Engineer: The target is a TerB family tellurite resistance protein from a Pseudomonadales bacterium.

Target sequence: MDFEQFFNIYIKPRSSGQLNRDGIEFRYTAASILIACSKADLDEHPEELKMIRQILADTFGVPDGVSDRLLEVGETASDDEYLKQITTFVNNQFSHEDKQFLLEKLWMVALADNKIDKLEEDFIRQVAEKINLGSMDIISARSAAENQFR

Starting minibinder: MSYAEKVLRLVEVFLKMSSAKASRLLEEAEARGASPEYIRALRKLLEAIRRAERYIESYRRSSGREERLKYLKYIARAMASVVRRIDIVDELQ

Co-folded model of the target and the binder:
């Protein structure tokens, strides 16, 4: 399943409603990108992994096959192809305003524990460039995300 | 960082955004005198969100595999409840 099929099946139908996952397609897209750039320790017991997959499915609509791929994406250079699919989809389907909002959500996920390292920052800037956003878009989105935590 | 912790960061951002929106809607609903059912649904949603946040906190304080698994199960149930209560609020407006 490519990212566009996944988005249309699992994200887009869940983005309606006043409270219901407002911006969920952006939050999931941002989360997928951040997980793709980060290594995770896979020391969890299989029963723990089952519960984590259930949380992802119930909260964000992430099917088990995609969750397994998210675990692996940050470990190889070939993962650039998956990132390319995501950024190509965003370029084709999102307006400039939607891209700015996505970038804000990406910063929010990265800043959730009030700490961001240089690699995450560089990755977010690289994504912004791939979705055709400029330096002022990056600065504005980060500032907006930081204000959500003040 | 463990995979569980990465997922819980995603869940926390979702909970924070949902809490902020639900709080704003509750304030607006009380000010305009919206239906008691709608106001109660918003309050129950906020309570479910706080419960999920407490379980995530407990997970982070846990030691050993059995305790981590226990709180992951509680988090999963709590998140299913949060999502259902969001749907209820959306249906009532």
């Amino acid at each position: 399943m490519d990212f566009e099929q996944f988005f249309n099946i699992y994200i887009k139908p869940r983005s309606s409603g006043q409270l219901n996952r407002d911006g969920i397609e952006f939050r999931y897209t941002a989360a997928s990108i951040l997980i793709a750039c980060s290594k995770a320790d896979l020391d969890e017991h299989p029963e723990e992994l089952k519960m984590i997959r259930q949380i992802l499915a119930d909260t964000f609509g992430v099917p088990d096959g995609v969750s397994d791929r998210l675990l692996e994406v940050g470990e190889t250079a070939s993962d650039d192809e998956y990132l390319k699919q995501i950024t190509t989809f965003v370029n084709n389907q999102f307006s400039h305003e939607d891209k700015q909002f996505l970038l804000e959500k990406l910063w929010m996920v990265a800043l959730a524990d009030n700490k961001i390292d240089k690699l995450e920052e560089d990755f977010i800037r690289q994504v912004a460039e791939k979705i055709n956003l400029g330096s002022m878009d990056i600065i504005s989105a980060r500032s907006a995300a930081e204000n959500q935590f003040r | 960082m463990s995979y569980a912790e990465k997922v819980l960061r995603l869940v926390e951002v979702f909970l924070k955004m949902s809490s902020a929106k639900a709080s704003r809607l509750l304030e607006e609903a009380e000010a305009r005198g919206a239906s008691p059912e709608y106001i109660r649904a918003l309050r129950k949603l906020l309570e479910a969100i706080r419960r999920a946040e407490r379980y995530i906190e407990s997970y982070r304080r846990s030691s050993g595999r059995e305790e981590r698994l226990k709180y992951l199960k509680y988090i999963a149930r709590a998140m299913a409840s949060v999502v259902r209560r969001i749907d209820i609020v959306d249906e009532l407006q």

Analyst: All structures and binding effects discussed here are computed predictions rather than measurements.

Engineer: Tell me plainly whether the binder mutations V7E and L25F together help or harm binding.

Analyst: They harm predicted binding, so the starting design remains our reference. Val7, in the binder's first helix, rests against the target's Ile52 and Leu56, and Leu25 against its Leu19. The variant has no reliable bound pose. Burying a charge among hydrophobic side chains is a likely cause, though L25F could contribute.

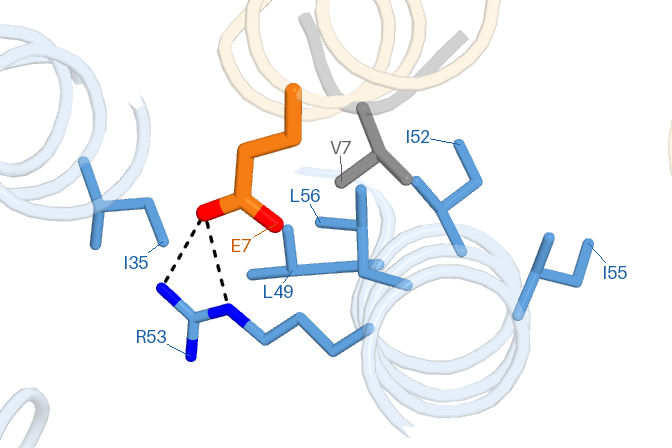
V7E with target Ile52, Ile55 and Leu56, showing the old side chain in gray, the new in orange and target residues in blue. Here and below, any dashes link polar atoms that lie close in one sampled model; some don't hold up in repeat predictions, and the text doesn't count them.

Engineer: Should I worry about what V89I does to binding?

Analyst: No, predicted binding is about the same, and the reference stays. Val89, in the binder's third helix, only grazes target Leu19. Isoleucine's extra carbon lets it pack there, apparently to little benefit.

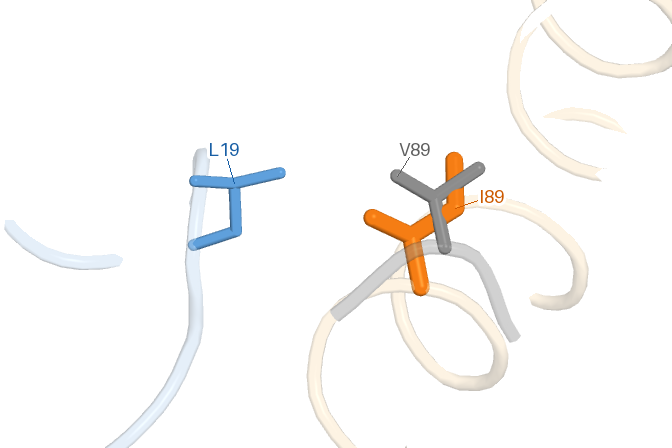
V89I with target Leu19.

Engineer: Verdict on K73R with D90L?

Analyst: Neutral in the prediction, so neither is kept. In the third helix, arginine lies against target Met51 as lysine does. Binder Asp90 touches the target's Gly17 and Asn20 and hydrogen-bonds to the backbone of its Gln18 and Leu19. Leucine makes no lasting contact, and binder Leu25 and Ile86 also leave target Leu19, suggesting that this hold on the loop is dispensable here.

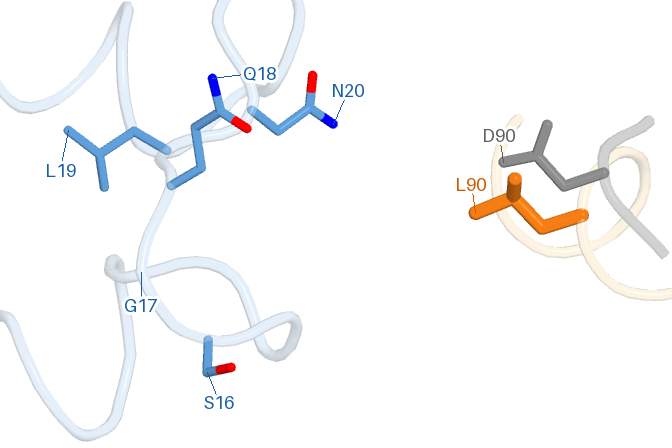
D90L with the target stretch from Ser16 to Asn20.

Engineer: Is the binder improved by Q93N?

Analyst: It appears not; predicted binding hardly changes, and the reference stands. The binder's terminal Gln93 touches target Gln18, while the shorter asparagine finds no steady partner. Elsewhere, binder Lys6 gains a hydrogen bond to the backbone of target Lys39.

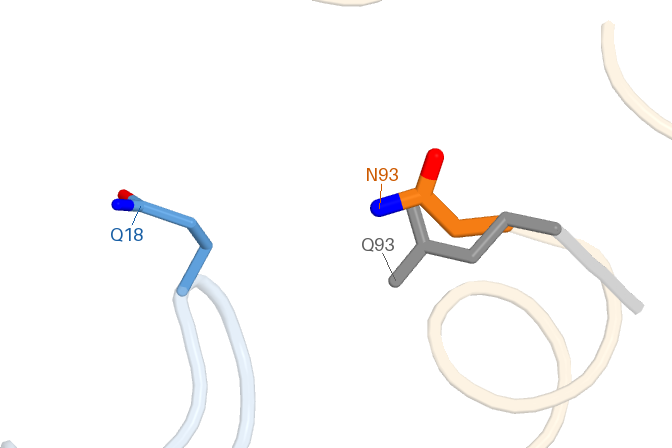
Q93N with target Gln18.

Engineer: Should K73S with D90I count as a downgrade or an upgrade?

Analyst: A predicted downgrade, and both are dropped. Binder Lys73 lies on target Met51 and binder Asp90 holds the loop around target Leu19, but the variant cannot be placed with confidence. Since leucine at 90 is tolerated alongside Arg73, either the short serine or isoleucine's branching near the helix backbone may be responsible.

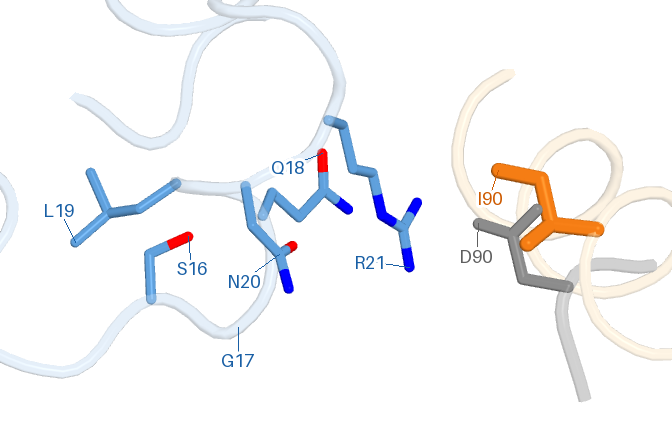
D90I with the target stretch from Ser16 to Arg21.

Engineer: Do K6I and L10F together help or harm?

Analyst: They help predicted binding greatly, and this variant becomes the reference. In the first helix, Lys6 hydrogen-bonds to target Ser38 and touches Ala40; isoleucine trades that bond for packing on the target's Ala36, Cys37 and Ala40. Phe10 keeps leucine's contacts with target Phe60 and Val109 and also reaches Ser32, Ile33 and Ala36. Together they seem to fill a largely nonpolar surface better, though the credit cannot be divided. Binder Met17 also gains target Gln148, while binder Val83 packs against target Arg14 and binder Asp87 forms a salt bridge with it.

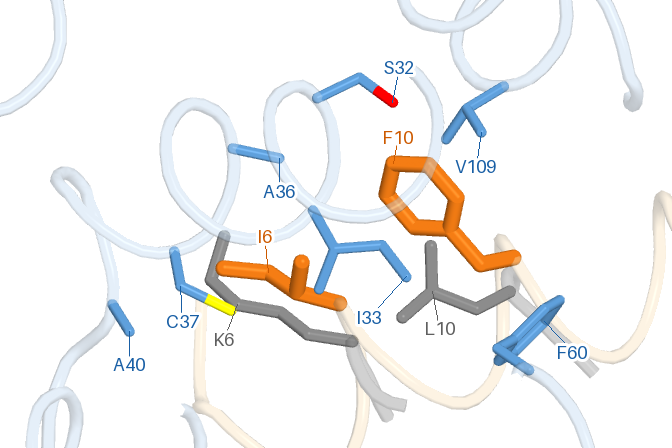
L10F and K6I with target Ser32, Ile33, Ala36, Cys37, Ala40, Phe60 and Val109.

Engineer: Is K21S any cause for concern?

Analyst: Yes, binding is predicted to worsen, so lysine stays. Binder Lys21, in the first helix, touches target Leu19 but sits near the like charge of target Arg21. Serine removes that repulsion yet holds on to nothing. Binder Ala76, Asp87 and Asp90 also lose target Ile55, Arg14 and Gly17, respectively, which may outweigh the relief.

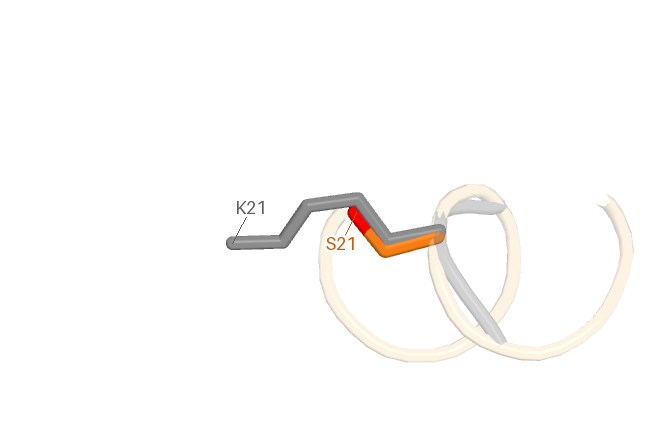
K21S, with the old binder laid onto the new pose and no target residue near enough to draw.

Engineer: Your verdict on R9L?

Analyst: Strongly detrimental to predicted binding, so it is discarded. In the reference, first-helix Arg9 packs against target Val109, hydrogen-bonds to its backbone and forms a salt bridge with target Glu120. Leucine retains only the packing. Binder Phe10 also loses target Phe60, among other losses, despite new polar links to target His45 and Arg21. A purely hydrophobic side chain probably suits this polar spot poorly.

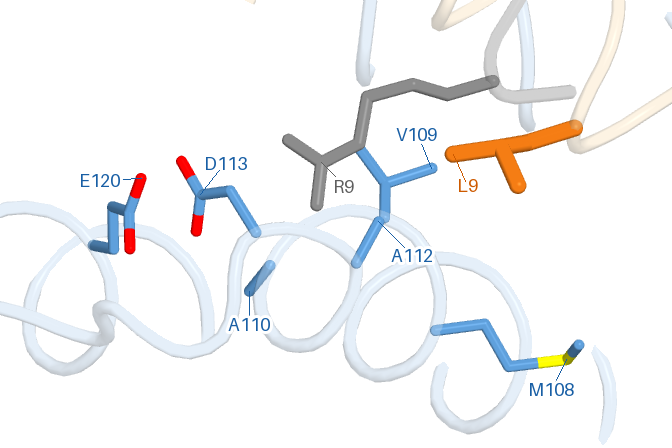
R9L with target Val109, Asp113 and Glu120.

Engineer: Do L69V and V83E improve the binder?

Analyst: It appears not; computed binding worsens, and neither third-helix mutation is kept. Valine retains leucine's contacts with target Glu47 and Glu48. Glu83 turns packing against target Arg14 into a salt bridge, but binder Asp87 loses its own bridge to that arginine, so one pairing may simply replace another. Binder Arg9 also loses its hydrogen bond to target Val109.

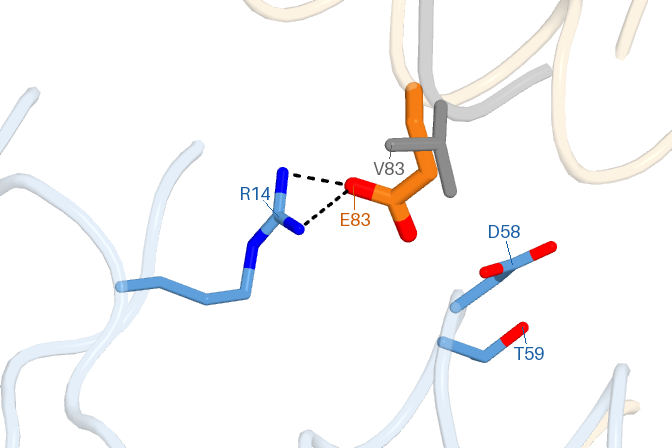
V83E with target Arg14, Asp58 and Thr59.

Engineer: Is V11K a step down or up from the reference?

Analyst: A large step down in the prediction, so valine stays. Val11, in the first helix, sits against target Phe60, and with lysine no dependable pose emerges. A long, charged side chain is probably costly to bury beside that ring.

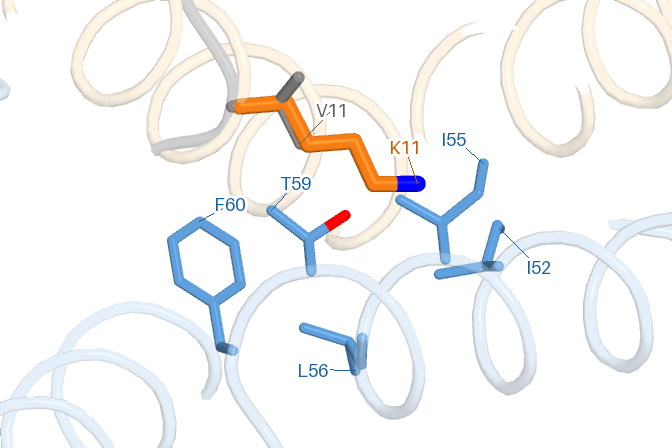
V11K laid onto the earlier design's pose, with target Leu56, Thr59 and Phe60.

Engineer: Plainly, does A4Y help or harm?

Analyst: It harms predicted binding badly and is dropped. Ala4, near the start of the first helix, touches target Ile52 and Glu44, and its backbone hydrogen-bonds to that glutamate. The variant has no convincing bound arrangement, which suggests there is too little room for tyrosine.

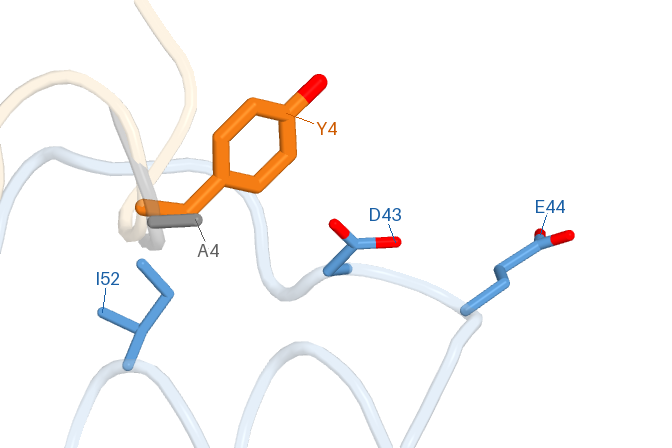
A4Y with target Asp43, Glu44 and Ile52.

Engineer: Should I worry about F10A?

Analyst: Yes, binding is expected to weaken, so Phe10 stays. Alanine keeps target Ile33 and Phe60 but loses Ser32, Ala36 and Val109. New contacts from further along the helix to target Glu25 and Phe26 come with losses at target Gln148 and Arg14. The ring's bulk appears useful, although this does not compare it with the original leucine.

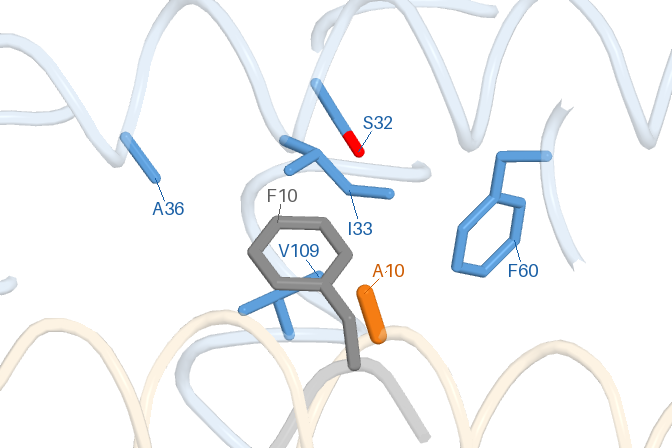
F10A with target Ser32, Ile33, Ala36, Phe60 and Val109.

Engineer: Verdict on Y3L?

Analyst: Beneficial in the prediction, and it joins K6I and L10F in the reference. At the start of the first helix, Tyr3 contacts the target's Cys37, Ala40, Leu42, Leu49, Ile52 and Leu70. Leucine gives up target Leu49, Leu70 and a backbone hydrogen bond with Asp41, gains Leu71, and keeps its backbone bond to Glu44. A compact aliphatic side chain may fit this hydrophobic pocket better, but the contacts alone do not explain the gain.

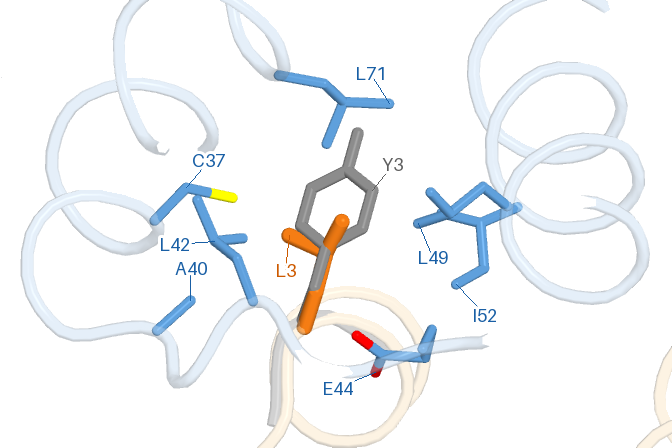
Y3L with target Cys37, Leu42, Leu49, Ile52 and Leu71.

Engineer: Is the binder improved by L3M with K21W?

Analyst: It appears not; modelled binding worsens, so the reference holds. Methionine occupies the same pocket, exchanging target Ala40 for Leu70. Tryptophan removes the charge near target Arg21 and reaches the target's Phe3 and Phe7. Meanwhile, binder Val13 loses target Val109, and binder Leu25 and Val89 lose target Leu19. Those losses may matter, but neither mutation can be blamed alone.

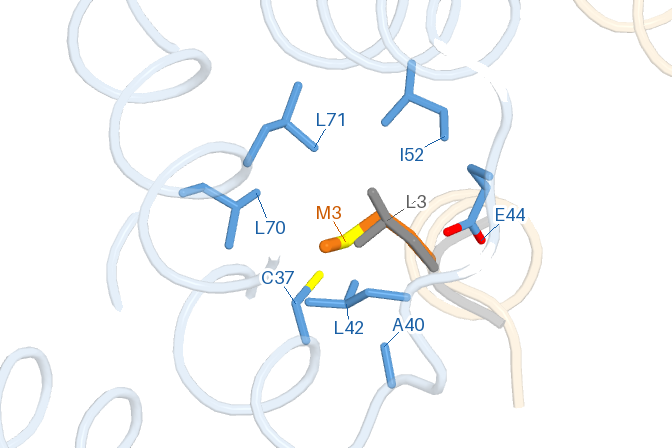
L3M with target Ala40, Leu42, Ile52, Leu70 and Leu71.

Engineer: Would you call R9I a downgrade or an upgrade?

Analyst: A large predicted downgrade, so arginine stays. Like leucine, isoleucine touches target Val109 but cannot replace arginine's bond to that backbone or its salt bridge to target Glu120. Binder Val13, Lys16 and Met17 also lose target Val109, Phe149 and Met108, respectively, suggesting that this stretch of helix loosens.

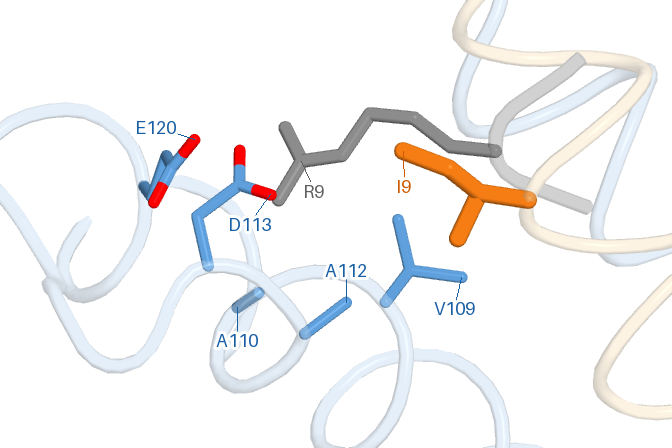
R9I with target Val109, Asp113 and Glu120.

Engineer: Tell me whether R9Q with L25K helps or harms.

Analyst: Neither, really; predicted binding is similar, and the reference is unchanged. Lys25 rests on target Leu19 as leucine does, while the binder's tail shifts its contacts around target Gly17 and Gln18. Gln9 keeps only the packing on target Val109, so a missing salt bridge cannot be the whole story for R9L and R9I. A polar side chain may suffice, or L25K may compensate.

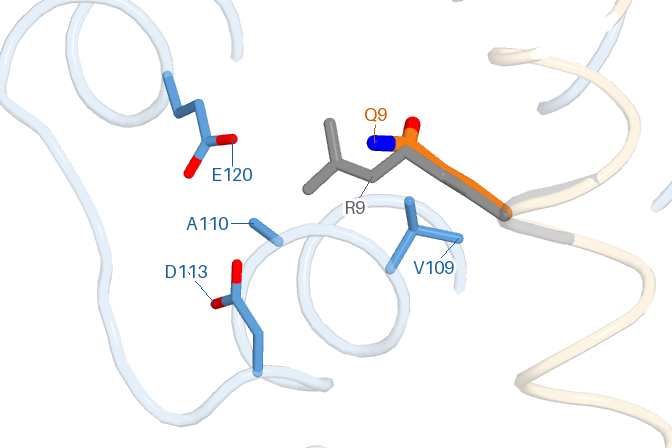
R9Q with target Val109, Ala110, Asp113 and Glu120.

Engineer: Which design is best overall?

Analyst: The one carrying Y3L, K6I and L10F. It has a confidently modelled interface and is predicted to bind far better than the start.

Final sequence: MSLAEIVLRFVEVFLKMSSAKASRLLEEAEARGASPEYIRALRKLLEAIRRAERYIESYRRSSGREERLKYLKYIARAMASVVRRIDIVDELQ

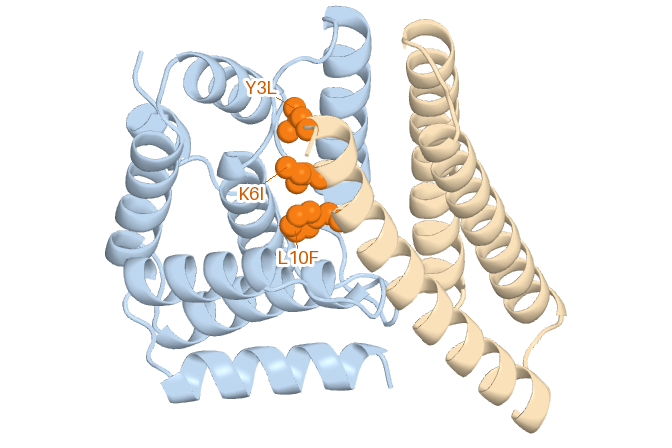
The final complex, with the target pale blue, the binder pale orange and the Y3L, K6I and L10F side chains as orange spheres.

Engineer: What does this target want from a binder?

Analyst: The predictions favor a closely fitted hydrophobic face on the binder's first helix. That means Leu3 in the pocket by target Leu42 and Ile52, Ile6 with Phe10 over target Ala36 and its neighbors, a small Ala4, and nonpolar Val7 and Val11 against target Leu56 and Phe60. Beside that face, they favor a polar residue at binder position 9, with arginine best supported, and keeping lysine at 21.

The binder's third helix adds Leu72, Ile75 and Met79 along target Met51, Ile55 and Thr59, though those binder positions are untested. Its tail appears more tolerant, but no mutation there brings a gain. The predictions argue against charge at binder position 11 and probably 7, bulk at 4, a tiny side chain at 10, and aliphatic replacements at 9.